Interviewer: A lone tryptophan sits near the start of our target, a sequence from a Brassica carbohydrate kinase PfkB domain-containing protein.

The target reads: MRGWPEKISDDELEVVRNAGVVLLQRDLPDSFNIQVAKDVKKVGVPVILDVGGMDTPIPNELLDSIDILSPNETELSRLTGMPTETFEQISQAVAKCHNLGVKQVIVKLGSKGSALFIEG

The starting minibinder reads: GWRFIYAFHFEAGPDGRPSRLVSADVPIMAGDPAEPVDEAEVLRKIKMYARRALRVAPLPPFSPGELERFAQRALAKFRRSLAELRRRAQ

Computed backbone of the complex, before any changes:
Amino acid sequence: MRGWPEKISDDELEVVRNAGVVLLQRDLPDSFNIQVAKDVKKVGVPVILDVGGMDTPIPNELLDSIDILSPNETELSRLTGMPTETFEQISQAVAKCHNLGVKQVIVKLGSKGSALFIEG
Amino acid sequence: GWRFIYAFHFEAGPDGRPSRLVSADVPIMAGDPAEPVDEAEVLRKIKMYARRALRVAPLPPFSPGELERFAQRALAKFRRSLAELRRRAQ
């Protein structure tokens, strides 16, 4: 049985480094996600963070290490302190994520699908 | 419980940009080998995350049939990896 390591093994890291896109979930420890994201960033692999699973603040170090953040409306509101009841409000909240350094945000809208926001 | 990463692999076009989403791996990060894995949930997440990967590339979405076939291939690979992990943990 493998416990939850603070570091990814070299074999597992090689699989991730050879990917074209990596999806991380917040049910992984933040320290683990930071480690993986930083390592694959060195080889240019884009990282999407799915915000689900945890309601704690996302450390700035993790936000700096990922390329795409994928919150739902509620998570976006918690992350930014801004309302997300309308599309305009969502757009304004996403702008705050951009100011925190996240260039792309995919907002999950439930039955309405999702919306991709790209800074610039 | 069990914890996974989802890694998506693309074929590159002549300009070096992604041209096709070809496969996925689901590296196993942690878990108790005696504990069951919810494979239906893994399949659902492969499909959901494949859609995200295609949007980010960007590439056109899979049809439902294409997505199903892609996800089933990835799940088959995952099941073999899980079985091997369980054999080694004995």
């Amino acid at each position: 049985m493998r416990g939850w390591p603070e570091k990814i093994s070299d074999d597992e890291l090689e699989v991730v480094r050879n990917a074209g896109v990596v999806l991380l979930q917040r049910d992984l420890p933040d320290s683990f996600n930071i480690q993986v994201a930083k390592d694959v960033k060195k080889v240019g692999v884009p990282v999407i963070l799915d915000v689900g699973g945890m309601d704690t603040p996302i450390p700035n170090e993790l936000l700096d290490s990922i390329d795409i953040l994928s919150p739902n409306e509620t998570e976006l509101s918690r992350l930014t302190g801004m309302p997300t009841e309308t599309f305009e409000q969502i757009s304004q909240a996403v702008a705050k994520c951009h100011n925190l350094g996240v260039k792309q945000v995919i907002v999950k809208l439930g039955s309405k699908g999702s919306a991709l926001f790209i800074e610039g | 419980g069990w914890r996974f990463i989802y890694a998506f692999h693309f074929e590159a076009g002549p300009d070096g940009r992604p041209s096709r989403l070809v496969s996925a791996d689901v590296p196993i990060m942690a878990g108790d080998p005696a504990e069951p894995v919810d494979e239906a949930e893994v399949l659902r997440k492969i499909k959901m995350y494949a859609r995200r990967a295609l949007r980010v590339a960007p590439l056109p979405p899979f049809s439902p049939g294409e997505l199903e076939r892609f996800a089933q291939r990835a799940l088959a690979k995952f099941r073999r990896s899980l079985a091997e992990l369980r054999r080694r943990a004995q």

How do they meet?

Designer: The binder's first strand pairs with a target strand, its first helix lies alongside, and its loops reach that tryptophan, Trp4. Every structure and outcome here is a computed prediction, untested by experiment.

Interviewer: The first step is H9L, where binder His9 rests on target Ala19. Does it leave binding intact?

Designer: No, it impairs predicted binding. Leucine only grazes target Asn18, Ala19 and Gly20, so it probably finds little to bury itself against.

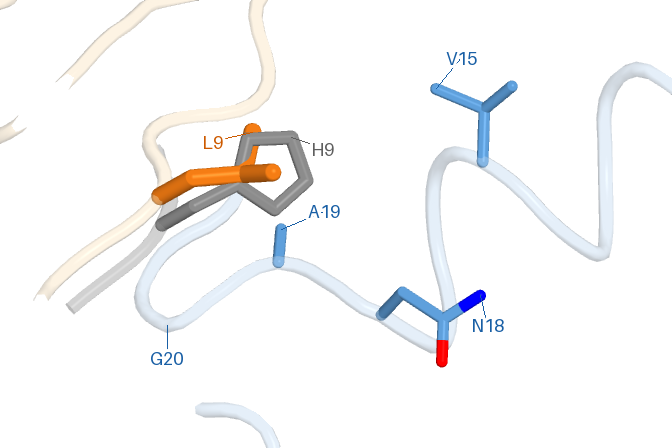
H9L beside target Asn18, Ala19 and Gly20, with the old side chain gray, the new one orange and target residues blue. The close-ups each come from a single predicted structure, whose polar contacts are dashed; a bond that most other predictions lack is treated as absent in the text.

Interviewer: Binder Phe10 touches target Gly20 and Val21. Binder Tyr49 covers target Leu23 and hydrogen-bonds to Gln25 and Asp50. Is binding preserved with F10V and Y49H?

Designer: No, it's predicted to fall. Valine loses Val21, and histidine loses the hydrogen bond to Asp50. Either could be responsible.

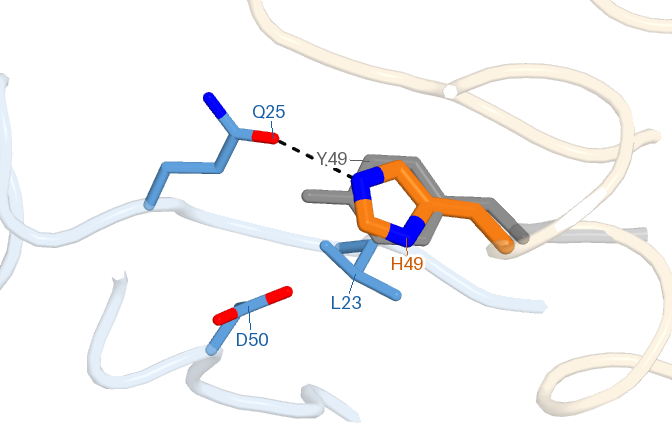
Y49H with target Leu23, Gln25 and Asp50.

Interviewer: Binder Lys45 also hydrogen-bonds to target Gln25. True or false: K45F with Y49H would cost binding.

Designer: False; modelled binding is retained, and the incumbent, our best design so far, stays. Both rings touch Gln25, and histidine hydrogen-bonds to it. Histidine may be tolerable, or phenylalanine may compensate.

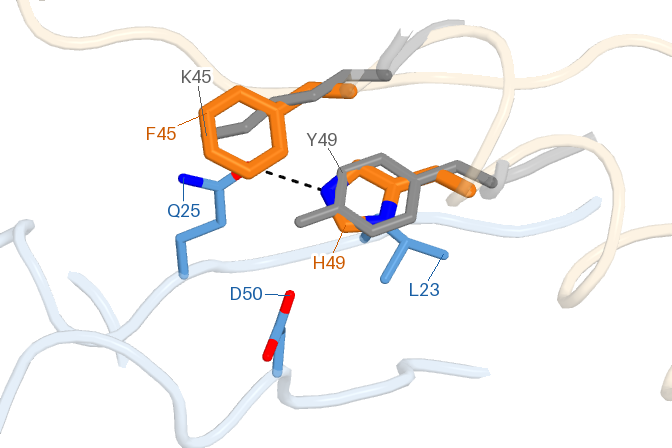
K45F and Y49H with target Leu23, Gln25 and Asp50.

Interviewer: Binder Phe8 pairs its backbone with target Gly20 and Val21. Does F8P leave binding intact?

Designer: No, computed binding weakens. Proline touches target Val21 and Leu23, but the backbone bond to Val21 disappears, presumably because proline has no amide hydrogen to donate.

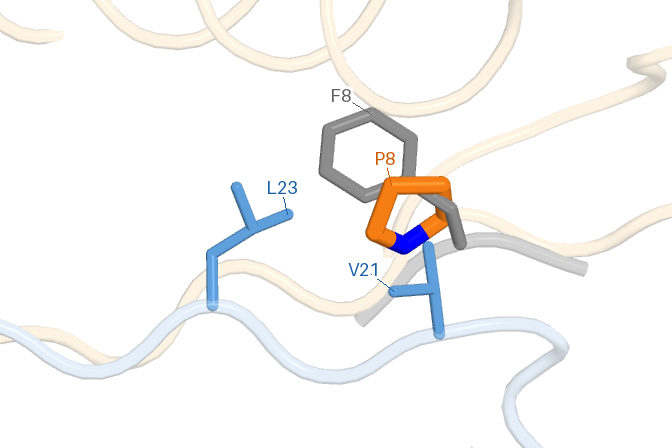
F8P with target Val21 and Leu23.

Interviewer: Is binding preserved when Y49T removes the ring spanning target Leu23, Gln25 and Asp50?

Designer: No, it's reduced in the prediction. Threonine merely brushes Leu23 and Gln25, both hydrogen bonds vanish, and the binder shifts. It seems too short to reach.

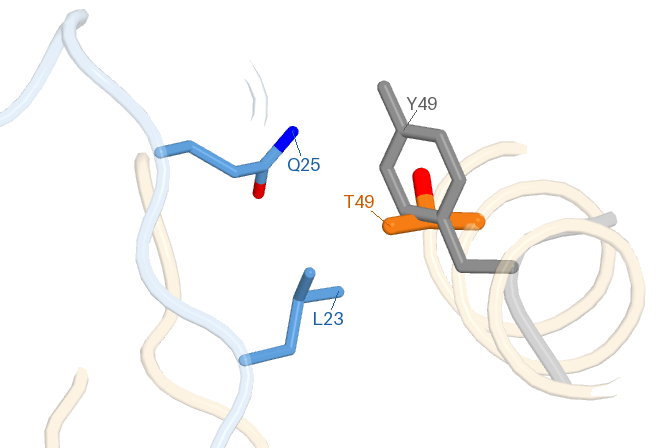
Y49T near target Leu23 and Gln25, with the old binder laid onto the new pose.

Interviewer: Y49E replaces that same tyrosine, while R55Q replaces an arginine hydrogen-bonded to target Ser114. True or false: the pair would cost binding.

Designer: True, the predicted loss is large, and the binder has no reliable placement. Glutamate might repel target Asp50, but the edits can't be separated.

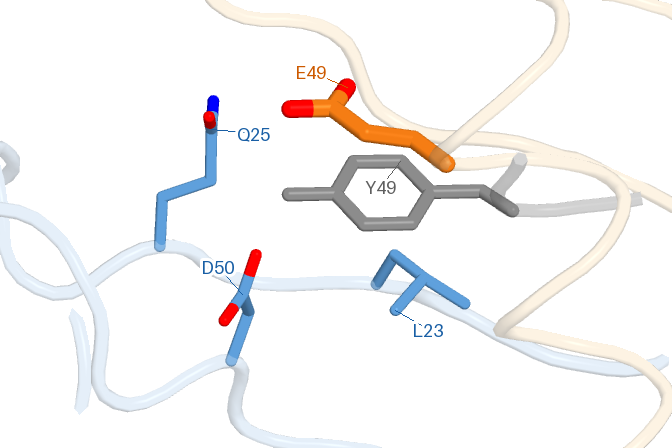
Y49E laid onto the earlier pose, near target Leu23, Gln25 and Asp50.

Interviewer: Does F10L, replacing the ring against target Gly20 and Val21, leave binding intact?

Designer: Yes, and it improves predicted binding, making this the incumbent. Leucine keeps Gly20, and binder Ile5 gains target Val16. The valine variant shows those contacts too, so they don't explain the gain.

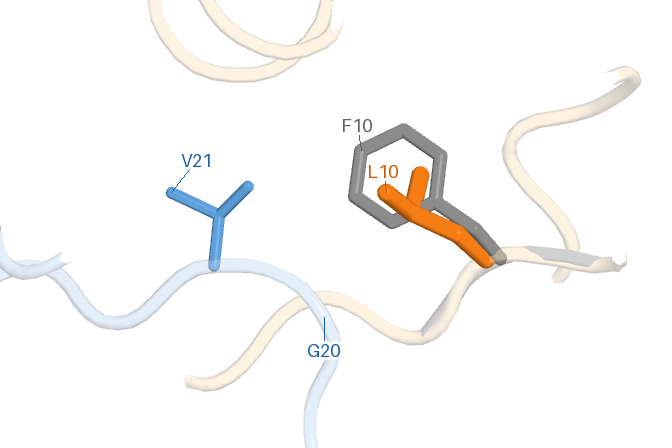
F10L with target Gly20 and Val21.

Interviewer: Binder Met48 grazes target Asp50, and binder Arg55 bonds to target Ser114. Is binding preserved with M48E and R55L?

Designer: Preserved and improved, as modelled, so both join F10L in the incumbent. Leucine lies against target Ile106. Glutamate forms a salt bridge with target Lys108, despite the like charge of Asp50 nearby, and binder Lys45 pairs with Asp50. Hydrophobic contact, charge pairing or both could help.

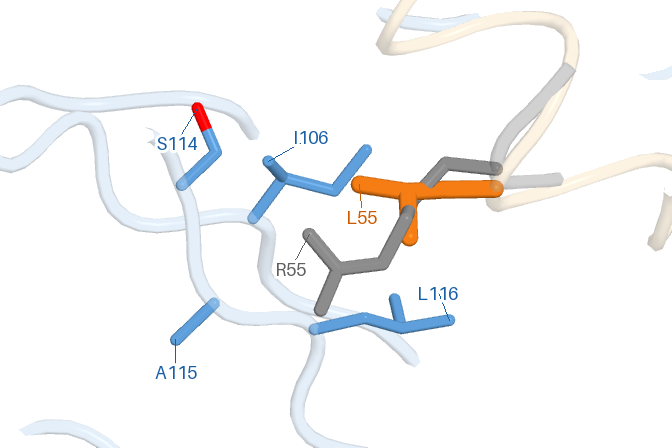
R55L with target Ile106, Ser114 and Leu116.

Interviewer: Binder Tyr6 pairs its backbone with target Leu23. True or false: Y6R would cost binding.

Designer: True, predicted binding drops sharply. Arginine keeps the backbone bond and touches Leu23, but binder Met29 loses target Glu12 and Phe32. A charge may be unwelcome beside that leucine.

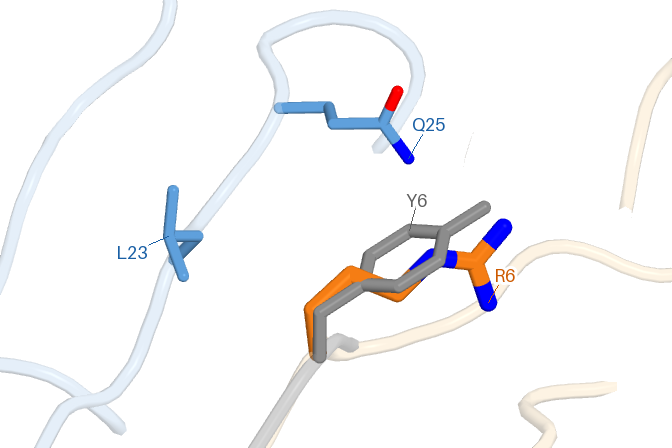
Y6R with target Leu23 and Gln25.

Interviewer: Binder Ala7 skims target Val15, Ala19 and Val21, while binder Phe8 pairs with the target strand and touches its Leu23. Do A7Y and F8N leave binding intact?

Designer: No, they severely impair modelled binding, leaving no trustworthy arrangement. Tyrosine may crowd the interface, or asparagine may sacrifice hydrophobic cover.

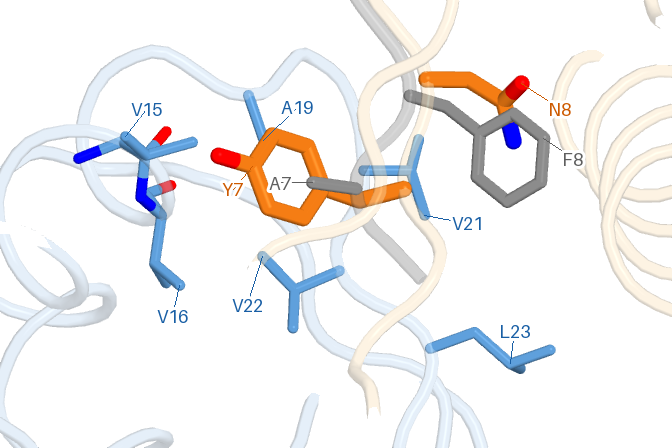
A7Y and F8N with target Val15, Ala19, Val21 and Leu23.

Interviewer: Binder Val26, in a loop, makes no lasting target contact. Is binding preserved in the V26I step?

Designer: Yes, essentially preserved in the prediction, and the incumbent stays. Isoleucine makes no lasting contact either, which probably explains it.

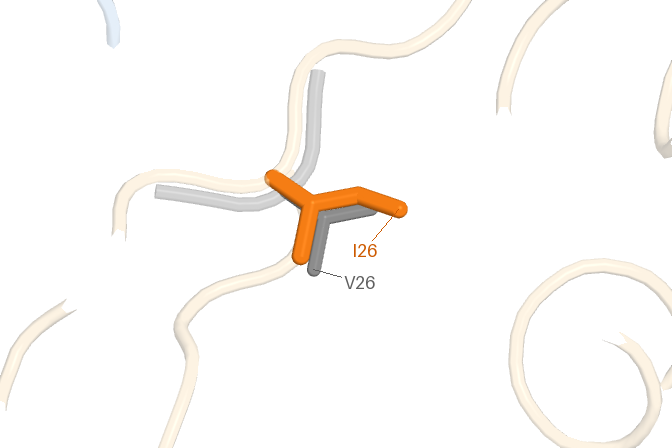
V26I, with no target residue close enough to draw.

Interviewer: Ala53, on the binder's first helix, sits against target Val21. True or false: A53L would cost binding.

Designer: True, some computed binding is lost. Leucine still touches Val21, but binder contacts with target Asp27 and Leu28 loosen. The extra bulk may nudge the partners apart.

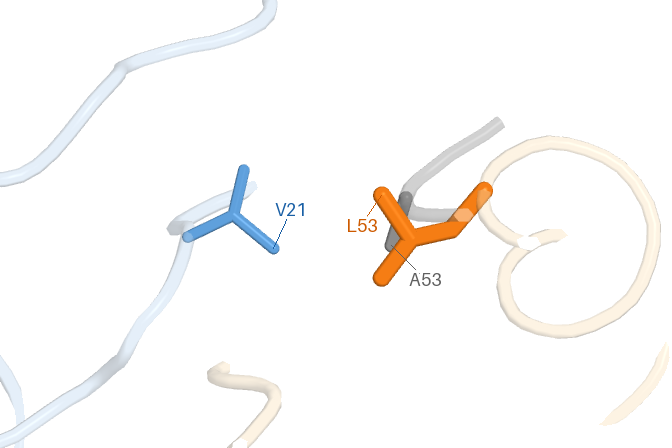
A53L with target Val21.

Interviewer: Binder Leu10 rests on target Gly20, and binder Asp32 brushes target Met1 from a loop. Do L10Y and D32M leave binding intact?

Designer: No, predicted binding is far poorer, with no dependable placement. Tyrosine may fit badly against Gly20, though methionine could share the blame.

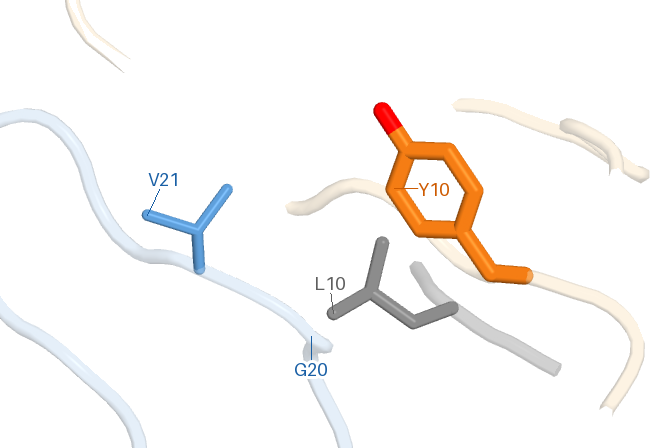
L10Y with target Gly20 and Val21.

Interviewer: Is binding preserved with D32E alone, at that glancing contact with target Met1?

Designer: Yes, modelled binding is about the same, and the incumbent stands. Glutamate finds no steady partner, suggesting that neither acid contributes much here.

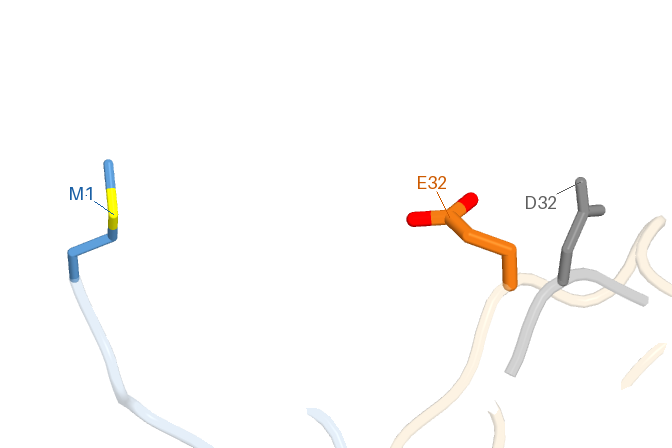
D32E with target Met1.

Interviewer: True or false: A7I, replacing the alanine that skims target Val15, Ala19 and Val21, would cost binding.

Designer: True, binding is expected to fall. Isoleucine presses against target Val15, Ala19 and Val22, yet binder Asp25 loses Val15 and binder Met29 loses target Leu28. A larger residue may act as a wedge.

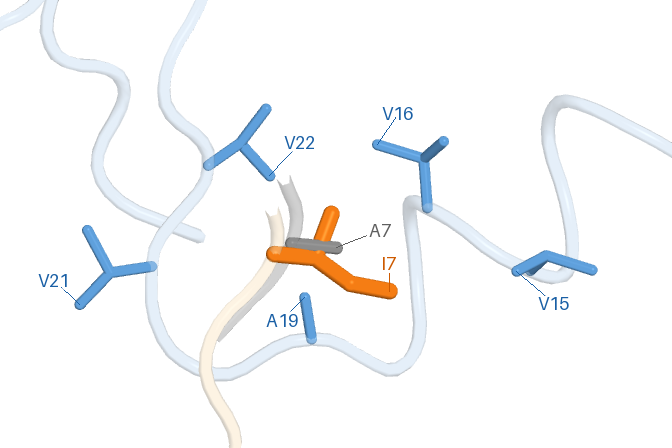
A7I with target Val15, Ala19 and Val22.

Interviewer: In a binder loop, Met29 touches target Ile8, Glu12, Leu28 and Phe32, and its neighbour Ala30 touches target Trp4. Do M29V and A30K leave binding intact?

Designer: Yes, and they improve predicted binding, so both enter the incumbent. Valine keeps the three hydrophobic partners and adds a backbone hydrogen bond with target Lys7. The new lysine lies against target Glu6, while binder Trp2 and Leu85 meet Trp4. The loop may settle better, though neither edit can take sole credit.

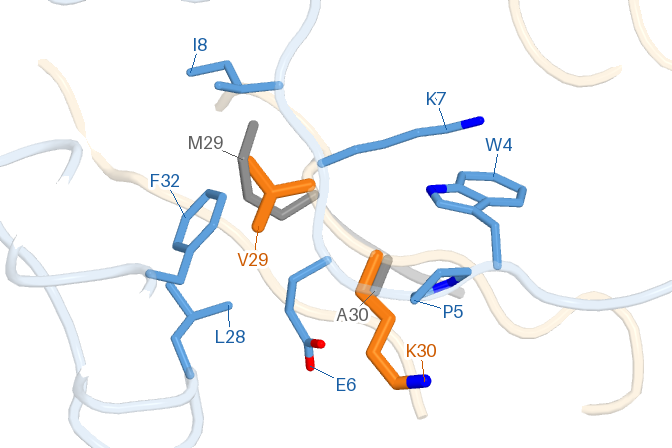
M29V and A30K with target Trp4, Glu6, Lys7, Ile8, Leu28 and Phe32.

Interviewer: Which design is best overall?

Designer: The one carrying F10L, M29V, A30K, M48E and R55L. It is predicted to bind far better than the start, with a confidently modelled interface.

Its sequence is: GWRFIYAFHLEAGPDGRPSRLVSADVPIVKGDPAEPVDEAEVLRKIKEYARRALLVAPLPPFSPGELERFAQRALAKFRRSLAELRRRAQ

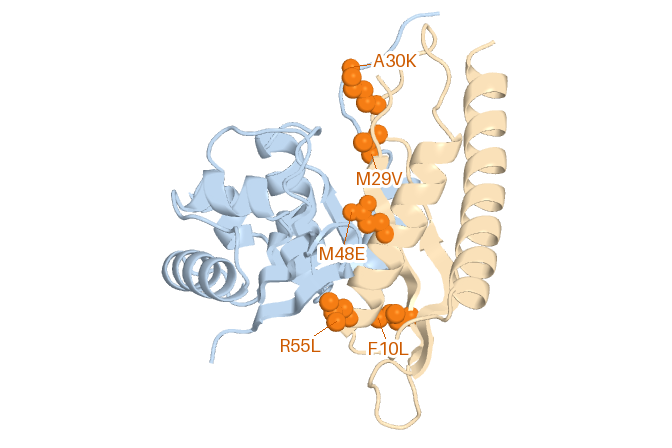
The final complex, with the target pale blue, the binder pale orange and side chains that differ from the start as orange spheres.

Interviewer: What does this target want from a binder?

Designer: The predictions favor a strand whose positions 6 and 8 pair with the backbone of target Gly20, Val21 and Leu23. Along that binder strand they favor aromatic Tyr6 and Phe8, a small Ala7, then His9 and Leu10.

On the binder's helix, they favor a hydrogen-bonding ring at 49 that reaches target Gln25 and Asp50, and a small residue at 53. The best model also sets binder Leu55 and Val56 against hydrophobic target Ile106, and pairs basic binder Lys45 and Arg52 with target Asp50. Binder Glu48 no longer bridges to target Lys108, so that link looks dispensable. In the binder's loop, hydrophobic Val29 covers target Ile8, Leu28 and Phe32, with binder Lys30 beside target Glu6.

The predictions argue against arginine at binder position 6, proline at 8, leucine at 9, a short side chain at 49 and probably an acid there. They also disfavor bulk at 7 or 53, where a larger side chain comes with lost contacts elsewhere.